# Changing a minibinder against a Lysobacter META domain protein

The target is a META domain-containing protein from an unclassified Lysobacter.

Target sequence, possibly one domain of the protein: MKIQAAVLSCLLAGCAASQSGAPATSPPQLEGTTWSLATATDSKGVIAALVNKPGKPLSVQFEAGRIGVRETCNVLNGQYVLTGNTMKIDRMISTMMACEPALMQADSEIARQLEGSSKVDMAGEQLVLKTAQGATLSFDRK

Starting binder sequence: GSSNIVFYFRPPDAKEPVEATEEELREFLRTYDEEELEMALELFEEALEEGMPKSEEDIRVFEEVIKILKELLRERRA

Co-folded model of the target and the binder:
């Protein structure tokens, strides 16, 4: 019974030491903020369904771990998880009203863009999302 | 109208609401996990309280969806 302590210490040291410096960055502070869409582009150019819809620019609000969308046809919510600068939304959930086609197309397009993983860049009065669909959505702070 | 439920269903190519029977709506909502069902319930209840649906038909649709969401949540918690 002469070697038991060395094996246990080796396992603990290996697990504890390897990546202790990993969390060096702070995630963007999204909670409590509200943003108005300014531009939306993808590889084909302007995303007309989001930019050319009637009414005010769509808005997004971050509150209680959820992103909410207003100023389309329906109200949409999705739960978001932020890891570093990556925001992940598994599903956007929507109310069920019918409006004119352009507003319903905005519902569908914003839900499609937000679902999945997006890179988040927040600087001063601007929020930029680079979506899993290859789009860039730029917002102004409200 | 009153026998049909119009709900927002977003497969990759959908750009407009899909009409569904109550059974089809329940099947769709069963793909939601418990947290998604709770979020949907809150969303519909808040929108109804804010007066977003204007017509009696839209109000009835919201009330029916709320009823279904509550039933599904009870099933998950049983």
């Amino acid at each position: 019974m002469k070697i038991q302590a060395a094996v246990l210490s080796c396992l603990l040291a290996g697990c504890a030491a390897s990546q202790s410096g990993a969390p060096a960055t702070s995630p963007p502070q999204l909670e409590g903020t509200t943003w108005s869409l300014a531009t939306a582009t993808d590889s084909k150019g302007v995303i007309a369904a989001l930019v050319n819809k009637p009414g005010k620019p769509l808005s997004v609000q971050f509150e209680a771990g959820r992103i909410g969308v207003r100023e389309t046809c329906n109200v949409l919510n999705g739960q978001y998880v932020l890891t570093g600068n990556t925001m992940k939304i598994d599903r956007m959930i929507s109310t069920m009203m019918a409006c004119e086609p352009a507003l319903m197309q905005a519902d569908s397009e914003i839900a499609r863009q937000l679902e999945g993983s997006s890179k988040v860049d927040m600087a001063g009065e601007q929020l930029v999302l680079k979506t899993a669909q290859g789009a860039t959505l730029s917002f102004d702070r409200k | 109208g009153s026998s049909n439920i119009v709900f927002y269903f977003r497969p990759p190519d959908a750009k407009e609401p899909v009409e569904a029977t109550e059974e089809e709506l329940r099947e769709f909502l069963r793909t939601y996990d418990e947290e998604e069902l709770e979020m949907a319930l809150e969303l519909f209840e808040e929108a109804l309280e804010e007066g977003m649906p204007k017509s009696e038909e839209d109000i009835r649709v919201f009330e029916e969806v709320i009823k279904i969401l509550k039933e599904l949540l009870r099933e998950r918690r049983a």

All structures and binding effects here are computed predictions, not experimental measurements.

## 1. R10I, L25Q, E36Q, F44L

In the starting binder, the first reference, R10 and E36 form salt bridges with target E115 and R91, while L25 and F44 touch target M96. Predicted affinity decreases sharply, and the changes are dropped. The mutant cannot be placed reliably on the target. Losing two charge pairs along with nonpolar surface is a plausible cause.

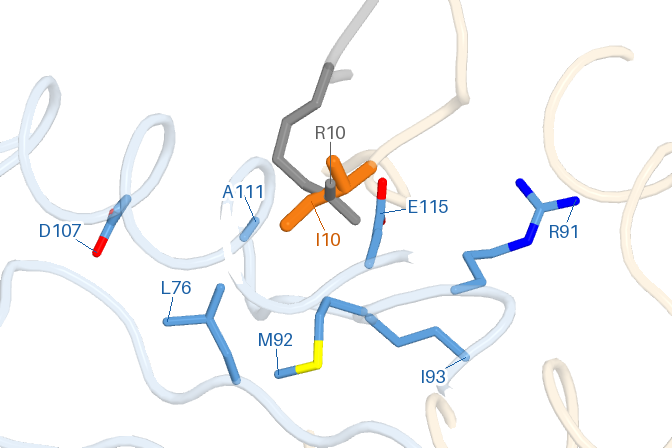
R10I overlaid on the reference pose near target A111 and E115, with the old side chain gray, the new one orange and target residues blue. Throughout, dashed lines are the polar contacts of just the one model drawn; the text follows the consensus of the predictions, so the two can differ.

## 2. E50K

Binder E50, in helix 2, pairs with target R70. Predicted binding is essentially unchanged, so E50 stays. The lysine finds no lasting partner, while binder P53 and D58 gain contact with target M97. Tolerance of a reversed charge suggests that this salt bridge contributes little.

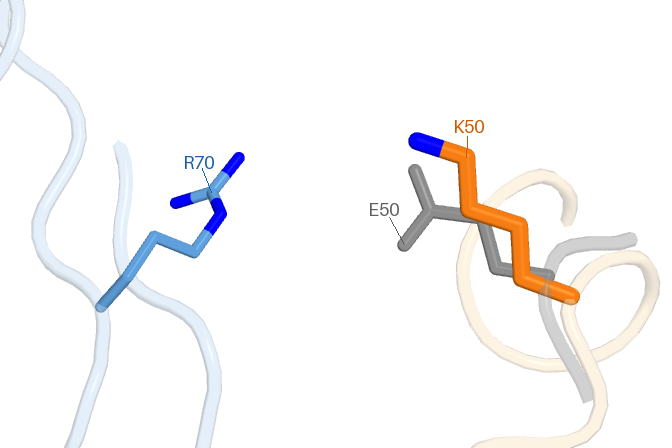
E50K beside target R70.

## 3. M39Q, F44P, M52R, F62Y

Binder M39 lies against target R66, N77, G78 and I93, while F44, M52 and F62 together cover target V75 and S94 through M97. The combination is computed to be highly unfavorable and is discarded. No dependable binding geometry emerges. Proline may disrupt helix 2, and the other changes add polarity where nonpolar side chains sat.

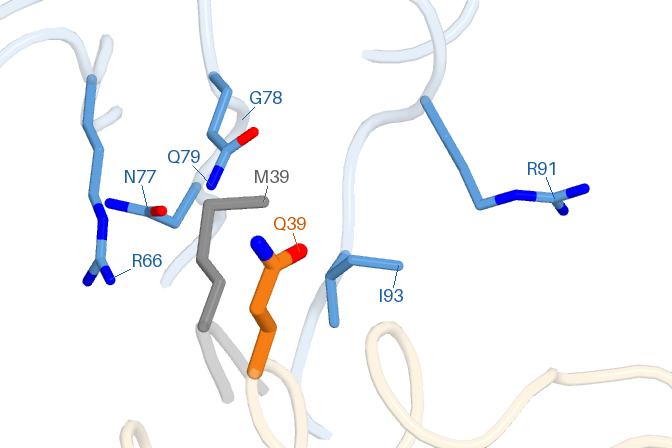
M39Q among target R66, N77 and I93.

## 4. T31A, L43Y, F44Y, F62Y

The backbone of binder T31 hydrogen-bonds to target R91, L43 nestles among target V75, N77 and I93, and both phenylalanines touch target T95. This mutant is predicted to bind far worse, leaving the reference in place. Its position is uncertain, but three new tyrosines may bring more bulk and hydroxyl groups than the surface accommodates.

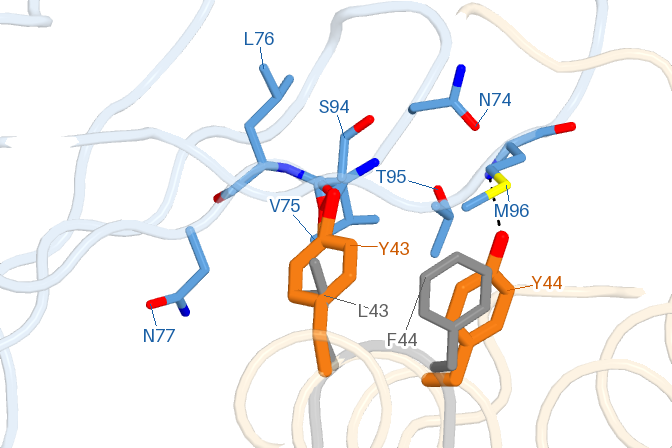
L43Y and F44Y with target V75, N77, T95 and M96.

## 5. K15L, E35T, L43Y, F62Y

Binder K15 grazes target S108 and E35 hydrogen-bonds to target Q79, while L43 and F62 both reach target T95. Predicted binding is greatly reduced, and nothing is kept. The complex again lacks a reliable arrangement. Sharing L43Y and F62Y with the previous mutant makes that pair suspect, without separating their effects.

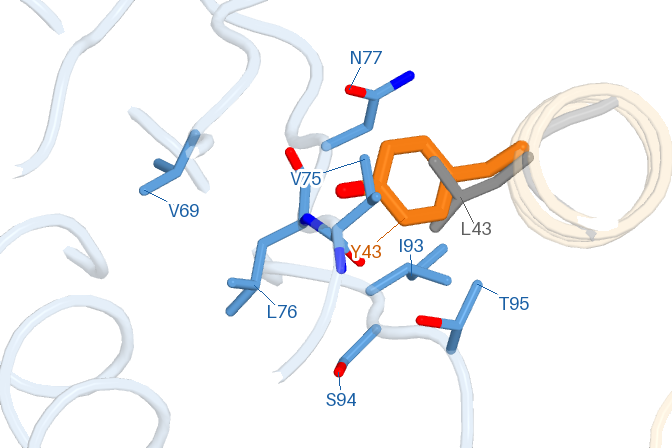
L43Y overlaid on the reference pose among target V75, N77 and I93.

## 6. F62Y

Binder F62, in helix 3, rests on target T95 and M97. The change is predicted to destabilize the complex and is rejected. Tyrosine still touches target T95 but trades M97 for M96. Its hydroxyl gains no hydrogen bond to the target, so it may lose contact with water without compensation.

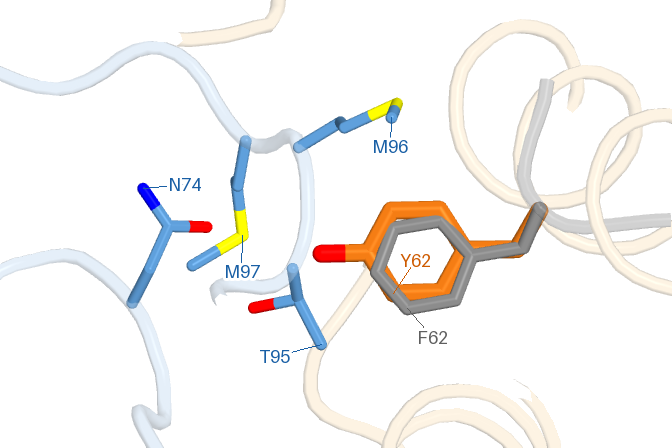
F62Y next to target T95, M96 and M97.

## 7. E36D

In helix 2, binder E36 makes a salt bridge with target R91 and touches I93. Predicted affinity holds about steady, and the reference keeps glutamate. Aspartate retains both partners and adds a hydrogen bond to target Q79. The shorter acid apparently reaches far enough to do the same job.

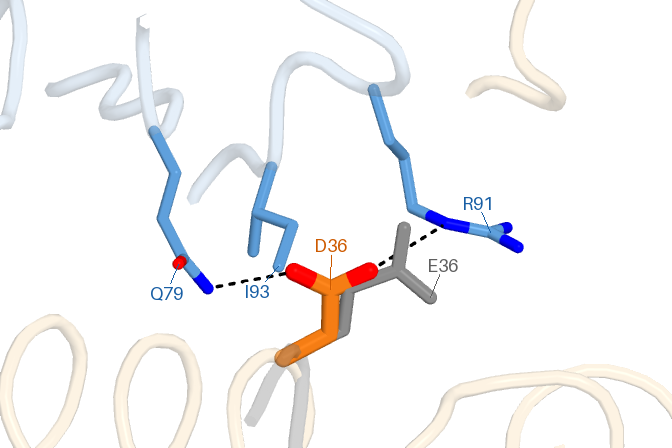
E36D with target Q79, R91 and I93.

## 8. Y32F

Binder loop residue Y32 leans on target R91 and I93. Removing its hydroxyl is computed to be roughly neutral, and the change is not adopted. Phenylalanine touches the same residues, suggesting that the ring supplies the useful contact.

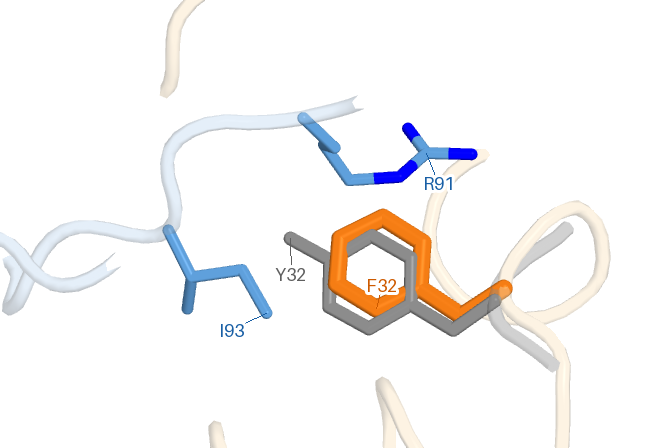
Y32F against target R91 and I93.

## 9. E16V, Y32W, M39L, L43K

Binder E16 skims target S108, while Y32, M39 and L43 gather around target I93. Predicted affinity decreases steeply, so the reference stands. No trustworthy bound structure is available to explain this. Placing a charged lysine near target V75 and I93 could be costly, as could fitting in the larger tryptophan.

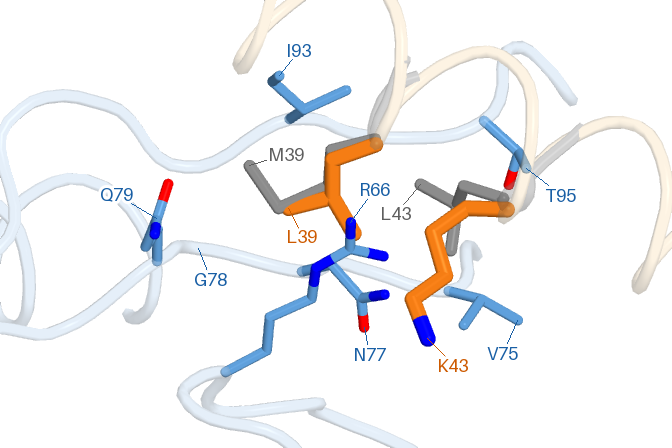
L43K and M39L overlaid on the reference pose near target V75, N77 and I93.

## 10. Y32M, E35R, L43E, F62W

Binder Y32 and L43 share target I93, E35 hydrogen-bonds to target Q79, and F62 meets target T95 and M97. The set is predicted to destabilize the complex severely and is dropped.

Binder E43 forms a salt bridge with target R70 and a hydrogen bond with N77, and binder W62 bonds to the backbone of target M96. However, binder positions 36, 40 and 43 all lose their packing against target I93. The new polar contacts probably cannot repay that loss.

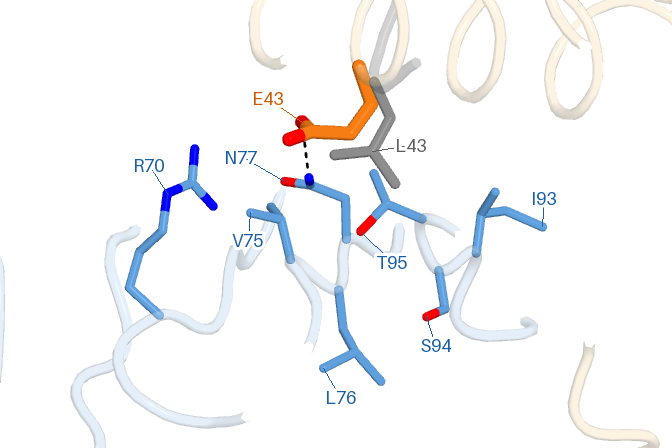
L43E among target R70, V75, N77 and I93.

## 11. R10E, P17A, L43R, E50M

Binder R10 and E50 pair with target E115 and R70, L43 contacts the target patch around V75 and I93, and P17 has no consistent partner. This mutant is predicted to bind much worse and is set aside. Its placement is unresolved, though binder E10 might repel target E115, and binder R43 would bring positive charge near target R70.

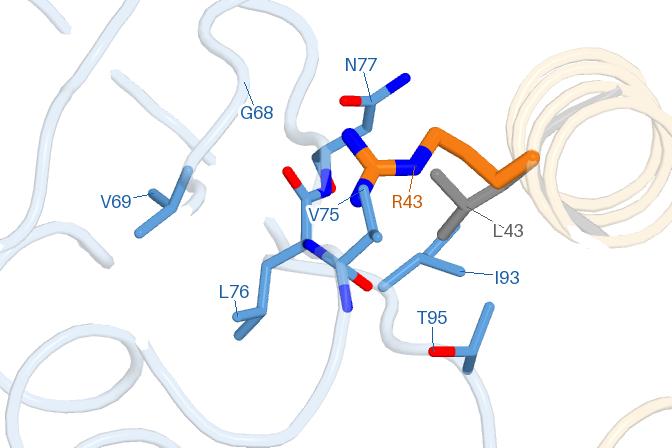
L43R overlaid on the reference pose near target V75, I93 and T95.

## 12. M39I

Binder M39, in helix 2, touches target R66, N77, G78 and I93. Predicted binding is improved, and this mutant becomes the reference. Isoleucine keeps target R66, N77 and I93 and exchanges G78 for Q79, while binder A40 and L43 lose some packing. The contacts alone do not explain the gain. A less flexible side chain may give up less freedom on binding.

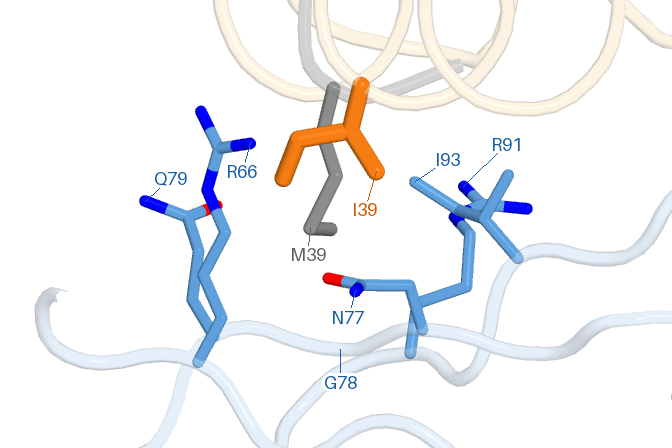
M39I among target R66, N77, Q79 and I93.

## 13. P17V

In the new reference, binder loop residue P17 touches target M104. The change leaves predicted affinity about the same, so proline remains. Valine makes the same contact, suggesting that either small nonpolar side chain serves.

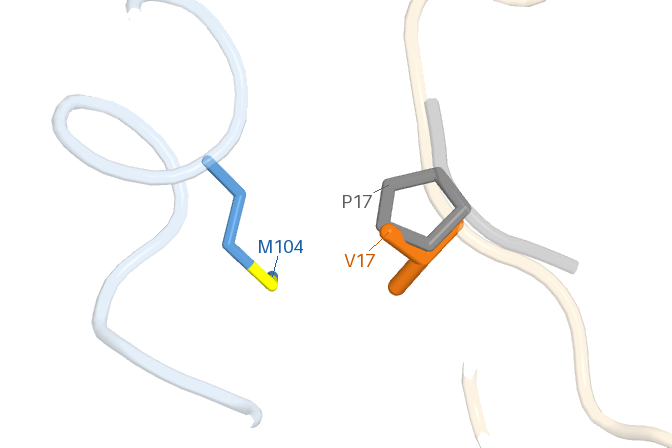
P17V beside target M104.

## 14. A14G, K15M, E42M, L43A

Binder A14 brushes target S108, to which the backbone of K15 hydrogen-bonds. Binder E42 pairs with target R66, and L43 touches target N77 and I93. These changes are computed to be strongly unfavorable and are not retained.

Binder G14 and M15 make no lasting contact, M42 touches target R66 without a charge pair, and A43 hardly reaches the target. Lost packing and lost polar contacts probably add up.

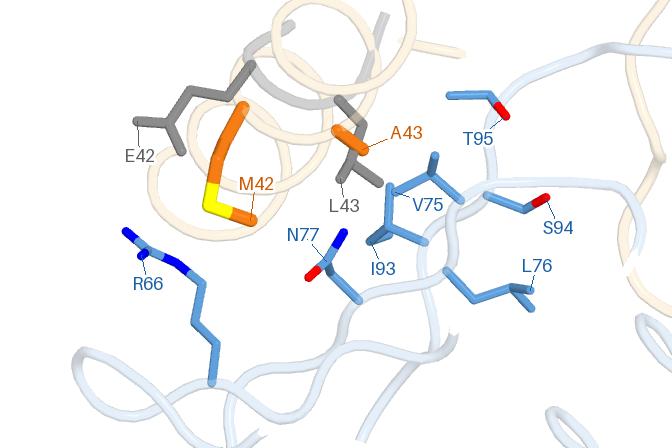
L43A and E42M with target R66, N77 and I93.

## 15. L25Q, Y32L, I39L, E42D

Binder L25, in helix 1, touches target M96, Y32 and I39 share target I93, and E42 pairs with target R66. A large decrease in predicted affinity leaves the reference as it is.

Binder Q25 lets go of target M96, L39 shifts from target Q79 to G78, and T31 loses its bond to target R91. Binder L32 and D42 keep their partners. Several small losses of fit may be accumulating.

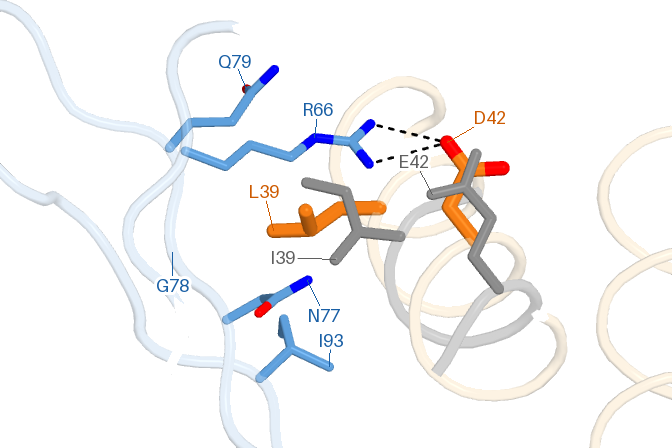
I39L and E42D near target R66, N77 and I93.

## 16. F44H, A47I, D58N, F62V

In binder helix 2, F44 covers target T95 and M96, while A47 only grazes T95. In binder helix 3, D58 skims target A98, and F62 rests on target T95 and M97. Predicted affinity increases, and all four changes join M39I in the reference.

Binder I47 spans target V75, T95 and M97. Binder H44 and N58 hydrogen-bond to the target backbone at M96 and A98, respectively, while V62 scarcely reaches target M97. The larger side chain at 47 may replace packing surrendered at 62, but no single change can be credited.

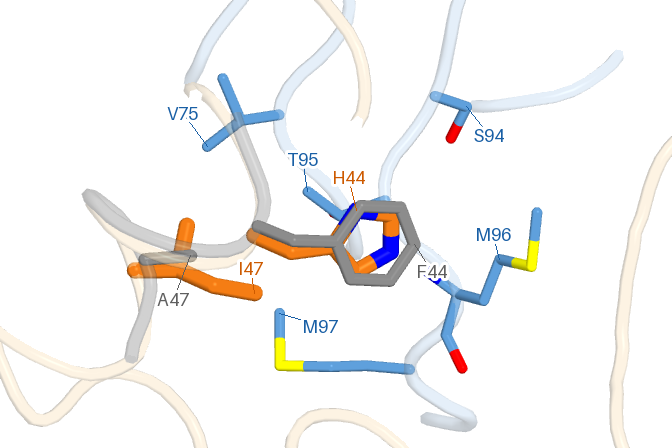
F44H and A47I with target V75, T95, M96 and M97.

## 17. Y32L, E36D, E50G, M52F

Binder Y32 and E36 engage target R91 and I93, E50 pairs with target R70, and loop residue M52 touches target V75 and M97. Predicted binding is sharply reduced, and the mutant is discarded.

Binder D36 pairs with target R66 as well as R91, but L32 makes only glancing contact, and G50 and F52 disengage. Because E36D and E50K were each tolerated in the starting design, suspicion falls on positions 32 and 52, although glycine could also weaken helix 2.

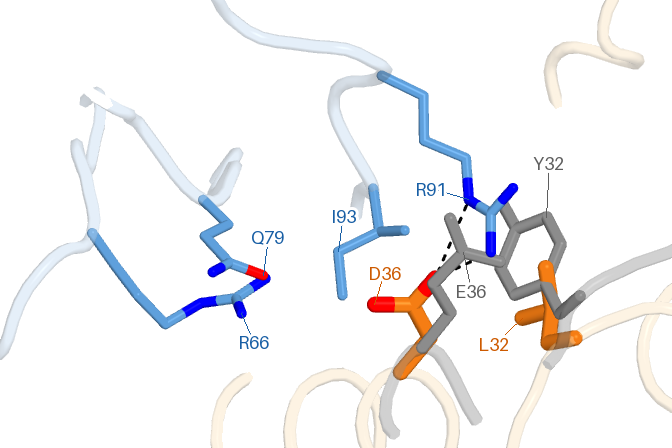
E36D and Y32L near target R66, R91 and I93.

## 18. R10M, L43R, N58D, V61Y

Binder R10 pairs with target E115, L43 touches target N77 and I93, N58 bonds to the backbone of target A98, and V61 brushes target M96. The changes are predicted to destabilize the complex greatly, and none is kept.

Binder Y61 gains a hydrogen bond to the backbone of target M96. Meanwhile, binder M10 cannot form the salt bridge, R43 and D58 largely lose contact, and E42 separates from target R66. These losses likely outweigh the new bond.

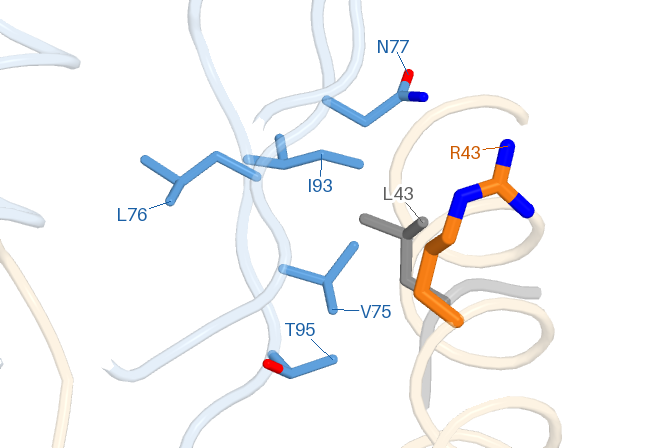
L43R beside target V75, N77, I93 and T95.

## The best design and what the predictions favor

The best design carries M39I, F44H, A47I, D58N and F62V, and is predicted to bind far better than the start, with a confidently modelled interface.

Final binder sequence: GSSNIVFYFRPPDAKEPVEATEEELREFLRTYDEEELEIALELHEEILEEGMPKSEENIRVVEEVIKILKELLRERRA

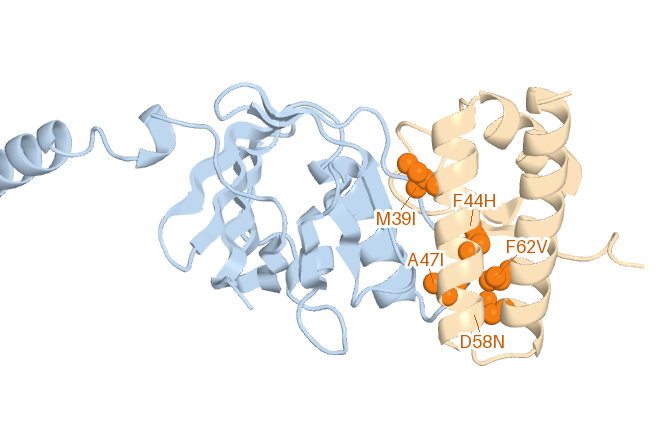
The whole final complex, with the target pale blue, the binder pale orange and side chains that differ from the start as orange spheres.

The predictions favor an interface built on aliphatic side chains along binder helix 2: I39 and L43 against target N77 and I93, and I47 against target V75, T95 and M97. Binder M52 and L25 extend this cover over target M97 and M96. At binder position 32, either tyrosine or phenylalanine suits target R91 and I93. Binder H44 and N58 add hydrogen bonds to the target backbone, though they are supported only as a group with I47 and V62.

Around this core, the favored design matches the target's charges: an acid of either length at binder 36 for target R91, binder E42 for target R66, and binder R10 for target E115. Binder E46 and E50 both pair with target R70, although the charge at 50 appears dispensable.

The predictions argue against tyrosine at binder 62, at least in the starting design. They also disfavor every mutant that replaces L43, whether with a charged, aromatic or very small residue, although those changes always come with others. Overall, they favor keeping close nonpolar packing and adding polar contacts only where it is preserved.